# Side-chain replacements in a nanobody against a Rotatin N-terminal domain

The target is a Rotatin N-terminal domain-containing protein from Guillardia theta, possibly just one domain of it. Its binding site is a largely helical surface, with adjoining loops, that mixes nonpolar and charged side chains.

Target sequence: MEVSSLVRKLGHESMQIRKHAMSSILFKIKQKLICIPQLWEADLMIFPLLLEWFNYPNAPLQQEVLELVHSICSAYPDAASTFTQVGAIPFFQEMKRHCNIALKECVGSVLNILLSTPRNENLVKDVLIRSKVKGLF

Starting nanobody (VHH), the binder: QVQLQESGGGLVQAGGSLRLSCAASGSIVSKSIMTWYRQAPGKQREWVATMFRIGRIFYASSVEGRFTLSRDNAKNTVYLQMNSLKPEDTAVYYCNLNRNGVQYWGQGTQVTVSS

Structure prediction before any mutation:
Amino acid sequence: MEVSSLVRKLGHESMQIRKHAMSSILFKIKQKLICIPQLWEADLMIFPLLLEWFNYPNAPLQQEVLELVHSICSAYPDAASTFTQVGAIPFFQEMKRHCNIALKECVGSVLNILLSTPRNENLVKDVLIRSKVKGLF
Amino acid sequence: QVQLQESGGGLVQAGGSLRLSCAASGSIVSKSIMTWYRQAPGKQREWVATMFRIGRIFYASSVEGRFTLSRDNAKNTVYLQMNSLKPEDTAVYYCNLNRNGVQYWGQGTQVTVSS
């Protein structure tokens, strides 16, 4: 299944479809069948969709998804900046107050990276090229 | 064929209030991630606020406590209530909806805050 189809399925209304898509993405990354940048090359909506994962009740794979977010932010400053531009800092500040102890350290590490990353729009410029929405992007 | 239309912008004095609306032509607001952005002349676009599908809302620190995001699912409309406006809030404000990976953008509404 193409990466773009998997990313779009992370926003699906069905929990079963979301879980299968996330499991497939994580597996493909672990097996080096895809590289991390292919996620946003396929669709920039990956950034808010990865945050949304933690809003679902009893979301599975929370540790694995948080580690993916951490890896993205650590290795790709443009991606960390894009997370910030979809509200990641206040999102993770709120999550840190309420998440279990096992997740708090990783959430804190992600926050430190986001807070220290200079803002830029490098990835968002690609949306401008592909979008014909009247003068917005 | 979903369309978004922003409205409610205008000229207001510092300390004033405006309410922006983003109306969708389809029944999608309750199932979408909704984001307001703003862009002042010569500046990069700035994230303002996001409402996730389950209704949880997050604000940029520059607007928290002054701006309130809400939605009316029956009217397929999202609102941004802007209070205690400052000259630095002057920008074109854009709404974005994302449903199942499909993005919808409005054309923008101008907000001008004079001192």

All structures and binding outcomes here come from computation, not experiment. Numbering runs sequentially along each chain and follows no antibody scheme. Each trial makes replacements in the binder and compares the result with the parent sequence, the best design so far.

## Trial 1: Phe52→Pro

Once Phe52→Pro is in the sequence, predicted affinity is much lower. In the parent sequence, this CDR2 ring lies against the target's Leu51, Glu52 and Phe91, whereas the variant has no reliably modelled binding position. Proline probably cannot fill the ring's space, and it also constrains the backbone.

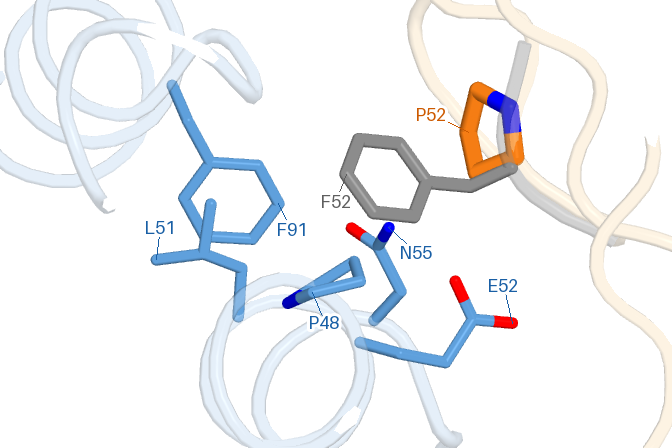
Phe52→Pro, laid onto the earlier design's pose, with the old side chain gray, the new one orange and target residues, including Leu51, Glu52 and Phe91, blue. The close-ups each come from a single predicted structure, whose polar contacts are dashed; the description keeps to bonds found in a majority of the models.

## Trial 2: Ile33→Val + Phe58→Leu

The Ile33→Val + Phe58→Leu variant's predicted binding falls far below that of the parent sequence. Ile33 in CDR1 rests on the target's Pro48, and Phe58 in CDR2 covers the target's Pro90, Phe91 and Glu94. Both replacements remove nonpolar bulk, and no dependable complex emerges, but this trial cannot separate their effects.

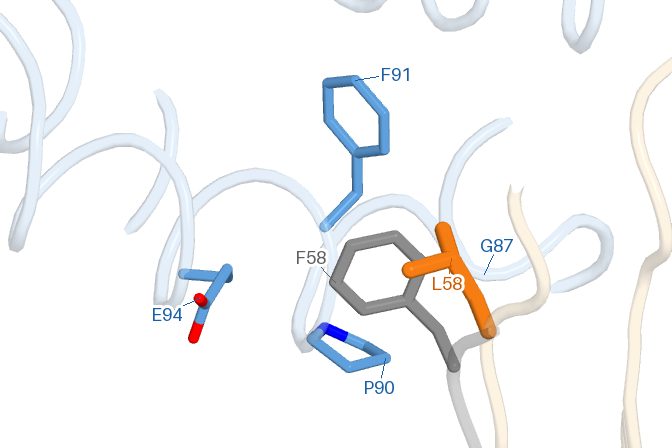
Phe58→Leu beside the target's Pro90, Phe91 and Glu94.

## Trial 3: Lys31→Ile

In terms of predicted binding, Lys31→Ile makes the binder far inferior to the parent sequence. This CDR1 lysine has no lasting contact with the target, yet the variant cannot be placed with confidence. The contacts do not explain the loss.

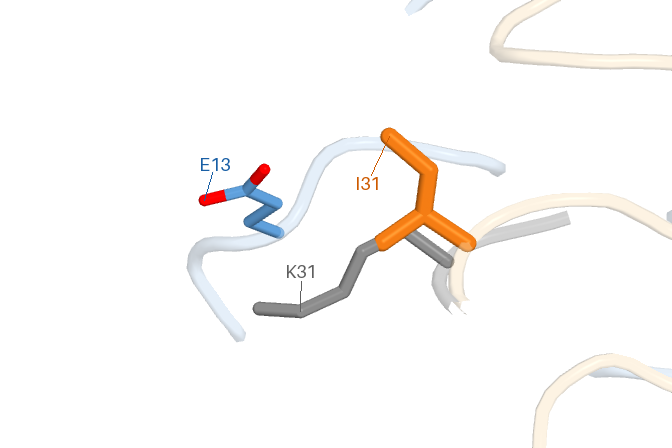
Lys31→Ile with the target's Glu13.

## Trial 4: Gln103→Trp

For binding to the target, Gln103→Trp is predicted to be beneficial. The CDR3 glutamine makes no steady contact, whereas tryptophan hydrogen-bonds to the target's Asp43 and lies against its Leu44 and Met45. An indole offers both a broad nonpolar face and an NH donor, which plausibly suits this mixed patch. Although binder Arg53 loses its salt bridge to target Glu52, Trp103 joins the parent sequence.

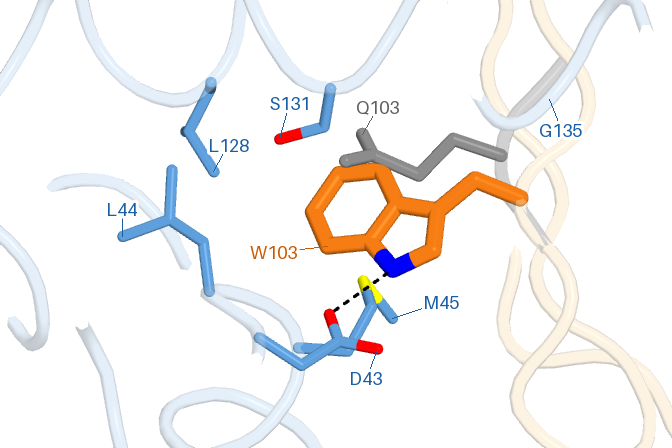
Gln103→Trp beside the target's Asp43, Leu44 and Met45.

## Trial 5: Ile33→Met + Asn98→Leu

When introduced into this binder, Ile33→Met + Asn98→Leu greatly improves predicted binding. Met33 keeps the contacts that isoleucine now has with the target's Pro48 and Glu52. In CDR3, Asn98 touches target Met45, while leucine also reaches target Leu49, a likely better match between nonpolar surfaces.

Elsewhere, binder Arg53 gains contact with target Tyr56, binder Thr50 loses its hydrogen bond to the backbone of target Val86, and binder Trp103 lets go of target Asp43 and Leu44. Both replacements are carried forward, though this trial cannot divide the credit.

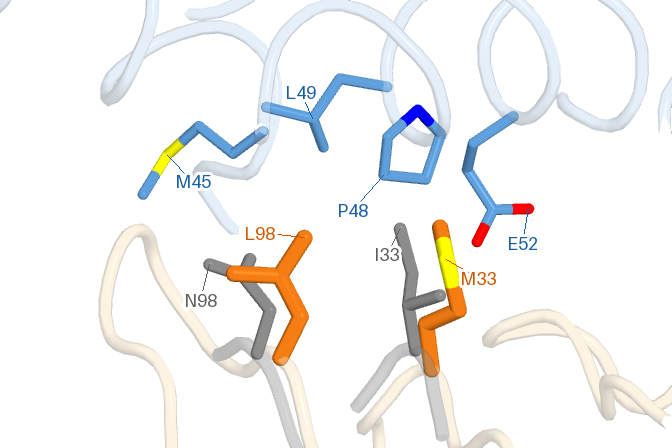
Ile33→Met + Asn98→Leu with the target's Met45, Pro48, Leu49 and Glu52.

## Trial 6: Arg56→His

With Arg56→His in the sequence, affinity is expected to be much lower. Arg56 in CDR2 hydrogen-bonds to the target's Asn55, and the variant has no trustworthy docked arrangement. Histidine can form hydrogen bonds too, but may be too short to make this one.

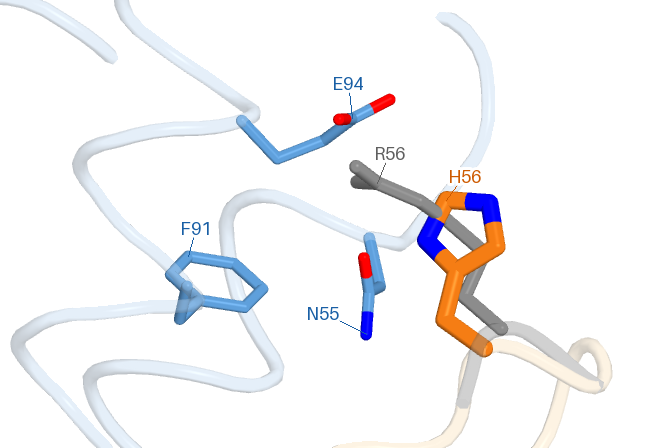
Arg56→His near the target's Asn55, Phe91 and Glu94.

## Trial 7: Phe58→Trp

The Phe58→Trp variant's modelled binding badly underperforms the parent sequence. Phenylalanine's fit against the target's Pro90, Phe91 and Glu94 gives way to an uncertain placement of the whole binder. Being aromatic seems insufficient here, perhaps because the larger indole crowds the patch.

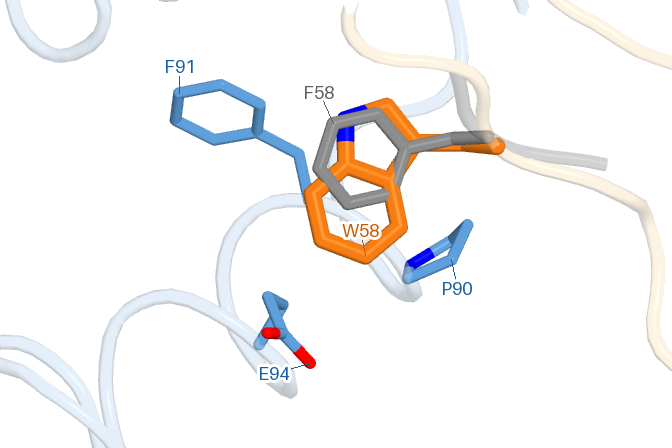
Phe58→Trp beside the target's Pro90, Phe91 and Glu94.

## Trial 8: Tyr59→Phe + Leu98→Asp

Tyr59→Phe + Leu98→Asp presumably leaves the binder far inferior to the parent sequence in predicted binding. Tyr59 in CDR2 only grazes the target's Pro90, while Leu98 sits against the target's Met45 and Leu49. No reliable complex is found. Burying a carboxylate against nonpolar residues is the likelier cause, although neither replacement is tested alone.

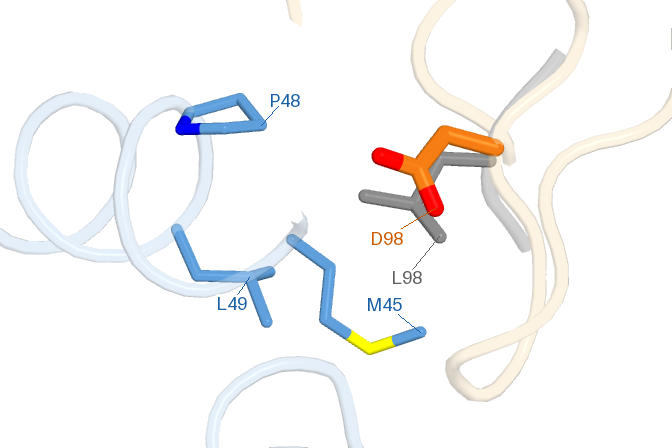
Leu98→Asp, laid onto the earlier design's pose, with the target's Met45, Pro48 and Leu49.

## Trial 9: Phe58→Gln

For predicted binding, Phe58→Gln is strongly detrimental. With the ring gone from the target's Pro90, Phe91 and Glu94, the binder has no convincing position. A flexible, polar amide is probably a poor substitute for a flat face against proline and phenylalanine.

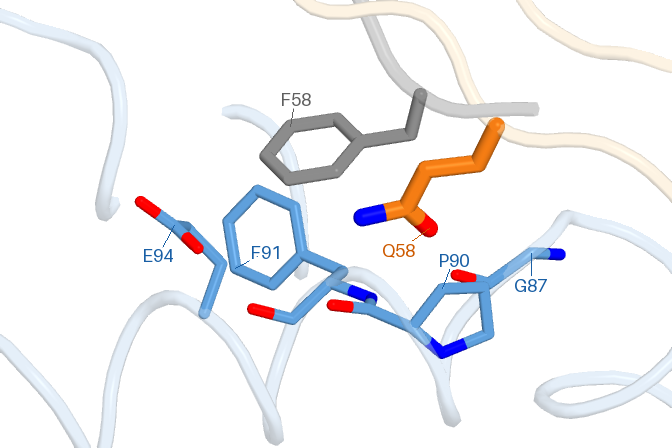
Phe58→Gln beside the target's Pro90, Phe91 and Glu94.

## Trial 10: Leu98→Met + Asn100→Tyr

Introducing Leu98→Met + Asn100→Tyr severely impairs predicted binding. Met98 leaves the target's Met45 and Leu49 for its Val86. In CDR3, Asn100 only skims the target's Gly11, His12 and Glu13, whereas tyrosine lies against the target's Arg8, Met45 and Leu49.

Binder Gly101 gains a backbone hydrogen bond to target Asp43, but binder Arg53 loses one to the backbone of target His12. Tyrosine may be taking over a patch that leucine fills better, though either replacement could be responsible. New contacts do not guarantee a better fit.

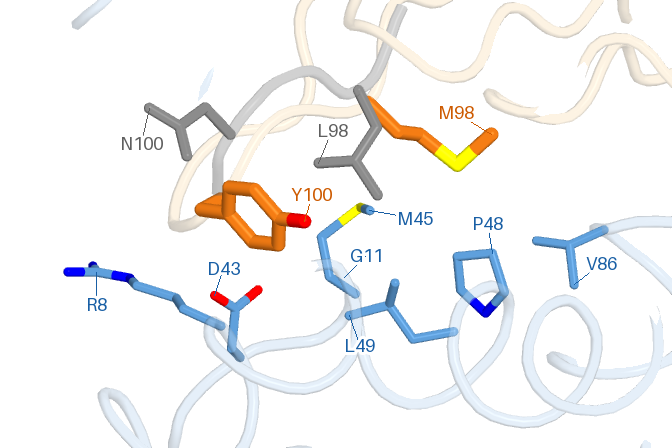
Leu98→Met + Asn100→Tyr, with the old binder laid onto the new pose, near the target's Arg8, Met45, Leu49 and Val86.

## Trial 11: Arg53→Leu + Gly101→Pro

Once Arg53→Leu + Gly101→Pro is in place, predicted affinity is lower. Arg53 in CDR2 hydrogen-bonds to the backbone of target His12 and touches target Glu13 and Tyr56, though it sits near the like-charged target Arg18. Leucine gives all this up, keeping the backbone hydrogen bond to target Glu52 and resting against that residue.

In CDR3, Gly101 brushes the target's Arg8 and Met45, while proline brushes its Asp43, and binder Leu98 loses target Leu49. Lost polar contacts or a stiffer loop could each outweigh the relief of charge repulsion.

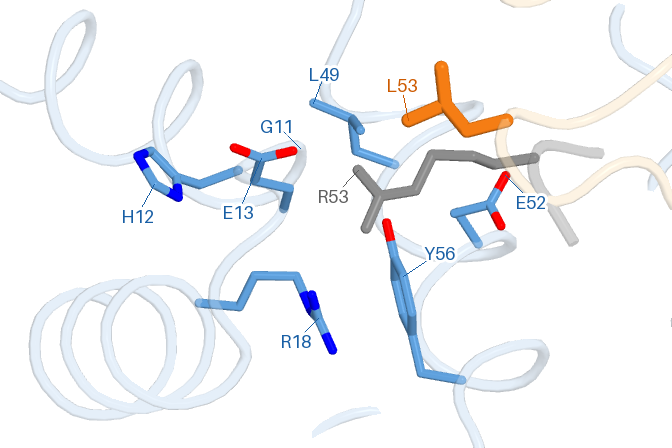
Arg53→Leu among the target's His12, Glu13, Arg18, Glu52 and Tyr56.

## Trial 12: Tyr59→Trp

The Tyr59→Trp variant's predicted binding roughly parallels that of the parent sequence. Either ring makes only glancing contact with the target's Pro90, so extra bulk probably has little to engage. Binder Trp105 picks up the target's Lys134 and Gly135 without clear benefit, and the parent sequence keeps Tyr59.

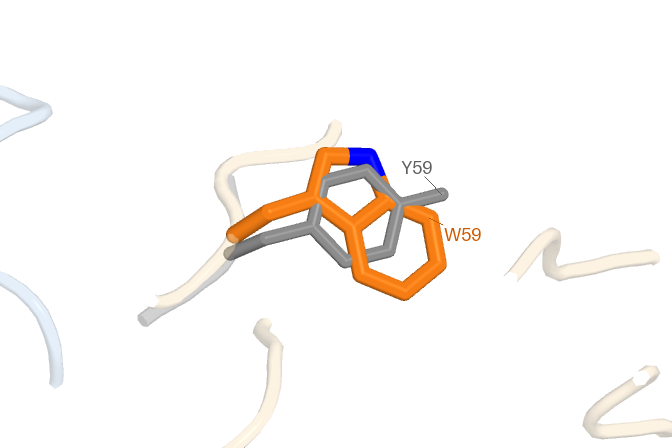
Tyr59→Trp, with no target residue close enough to be drawn.

## Trial 13: Phe58→Leu

In terms of modelled binding, Phe58→Leu alone makes the binder far inferior to the parent sequence. The ring's contacts with the target's Pro90, Phe91 and Glu94 are replaced by no well-defined interface. Leucine is nonpolar too, so shape appears to matter. This replacement could account for the loss in trial 2, leaving the effect of Val33 unknown.

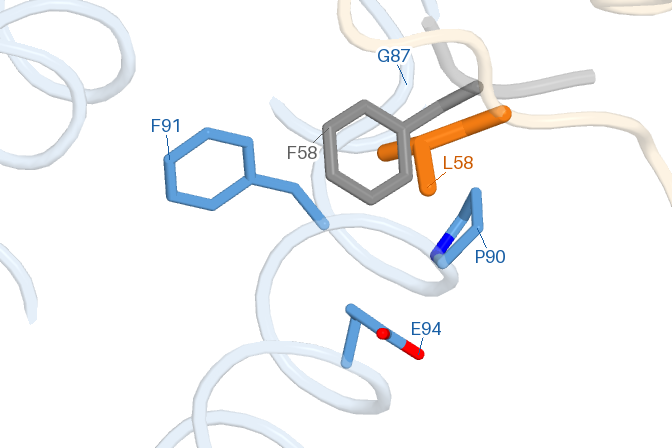
Phe58→Leu with the target's Gly87, Pro90, Phe91 and Glu94.

## Trial 14: Arg56→Leu + Gly101→Ser

For binding to the target, Arg56→Leu + Gly101→Ser is predicted to be highly detrimental. Leucine cannot supply arginine's hydrogen bond to target Asn55, and serine adds a side chain where glycine skirts the target's Arg8 and Met45. The variant cannot be docked reliably. This agrees with a need for Arg56, but serine may contribute.

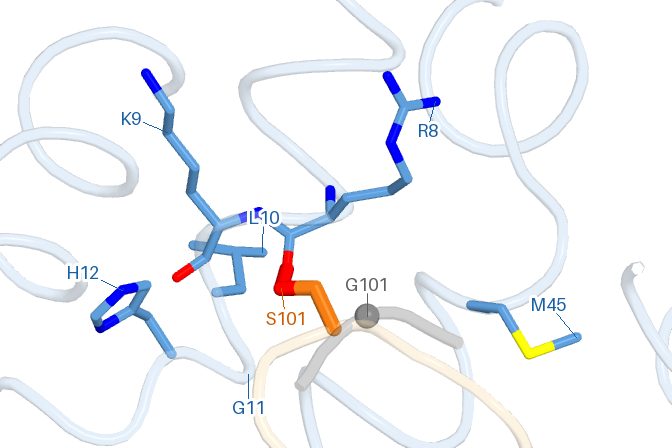
Gly101→Ser near the target's Arg8, Gly11 and Met45.

## Trial 15: Leu98→Asn

When introduced into this binder, Leu98→Asn sharply impairs predicted binding. The restored asparagine still touches target Met45 but no longer reaches target Leu49, and binder Arg53 loses target Tyr56. Because Met33 stays, this reversal isolates Leu98 as an important part of the gain in trial 5, probably through its nonpolar fit.

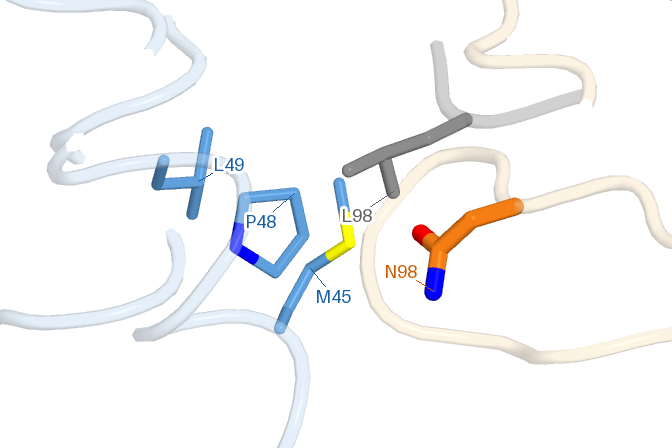
Leu98→Asn beside the target's Met45, Pro48 and Leu49.

## Trial 16: Phe52→Tyr

Once Phe52→Tyr is in the sequence, predicted affinity is higher. Tyrosine keeps the ring's contacts with the target's Leu51, Glu52 and Phe91 and extends to its Asn55. The hydroxyl plausibly suits that polar neighbour, although no hydrogen bond between them is modelled. Binder Trp103 regains its hydrogen bond to target Asp43, while binder Arg53 loses target Tyr56. Tyr52 joins the parent sequence.

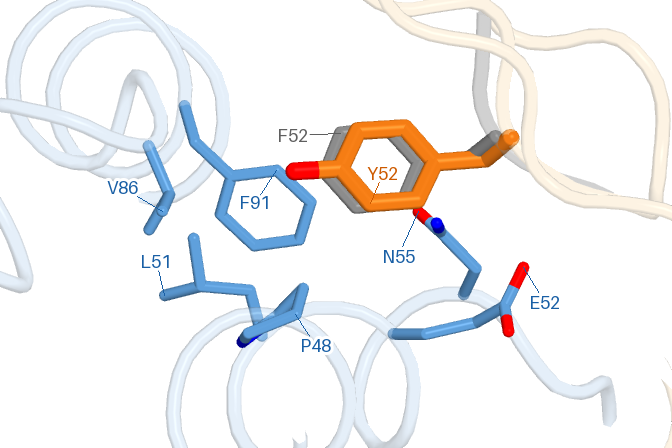
Phe52→Tyr among the target's Leu51, Glu52, Asn55 and Phe91.

## Trial 17: Gly101→Trp

The Gly101→Trp variant's predicted binding greatly underperforms the parent sequence. Glycine lightly touches the target's Arg8, Gly11 and Met45, and with tryptophan the complex becomes uncertain. There may be too little room for an indole, or the loop may rely on glycine's flexibility.

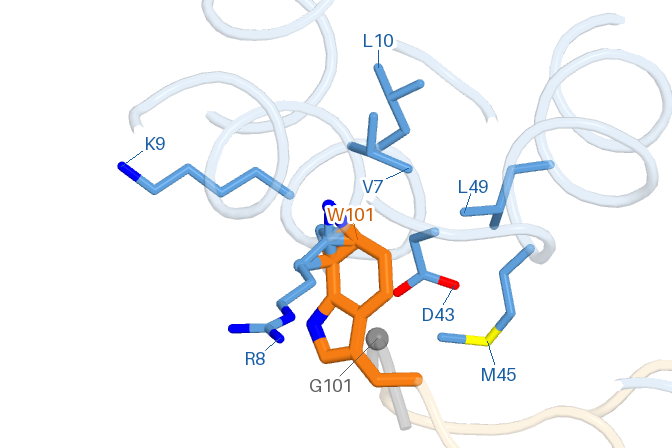
Gly101→Trp near the target's Arg8, Asp43, Met45 and Leu49.

## Trial 18: Phe58→Leu

With Tyr52 now present, Phe58→Leu makes the binder far inferior to the parent sequence in predicted binding. Leucine retains target Phe91 but loses target Pro90 and Glu94, and the binder shifts. Binder Tyr37 and Tyr52 gain hydrogen bonds to the backbones of target Gln85 and Val86, respectively, while the framework's Arg45 and Trp47 lose target Glu121 and Gln85, respectively. The phenyl ring thus seems to help hold the whole binder in register.

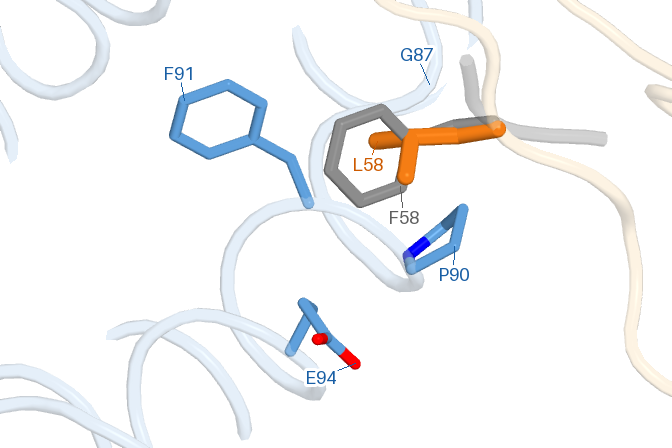
Phe58→Leu near the target's Gly87, Pro90, Phe91 and Glu94.

## The resulting design

The best design comes from trial 16 and carries Ile33→Met + Phe52→Tyr + Asn98→Leu + Gln103→Trp. It has a confidently modelled interface and is predicted to bind far better than the starting nanobody.

Final sequence: QVQLQESGGGLVQAGGSLRLSCAASGSIVSKSMMTWYRQAPGKQREWVATMYRIGRIFYASSVEGRFTLSRDNAKNTVYLQMNSLKPEDTAVYYCNLLRNGVWYWGQGTQVTVSS

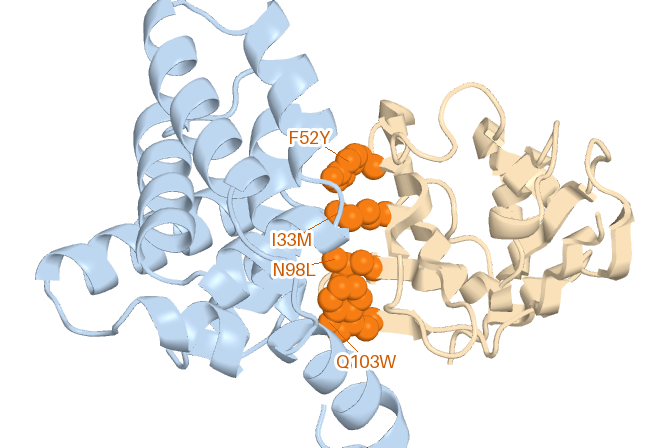
The whole final complex, with the target pale blue, the binder pale orange and side chains that differ from the start as orange spheres.

## What this target wants from a binder

The predictions favor closely fitted side chains on the target's nonpolar patches. Binder position 58 prefers phenylalanine against target Pro90 and Phe91, and position 98 prefers leucine against target Met45 and Leu49. Binder Met33 covers target Pro48, though its own benefit is untested. Where nonpolar surface meets a polar edge, rings with a polar group are favored: binder Tyr52 between target Leu51, Phe91 and Asn55, and binder Trp103 at target Met45 and Asp43.

Around this core, the models favor keeping binder Arg56 for its hydrogen bond to target Asn55 and, less certainly, binder Arg53 for its bonds to the backbone of target His12 and Glu13. Binder Arg99 forms a salt bridge with target Glu13, and the framework's Trp47 lies across target Gln85, Val86, Gly87 and Pro90, but neither is varied here.

In the binder, the predictions argue against proline at 52, histidine at 56, leucine, glutamine or tryptophan at 58, polar side chains at 98 and tryptophan at 101. They also disfavor isoleucine at 31, for reasons the contacts do not reveal, while a larger ring at 59 brings no computed gain.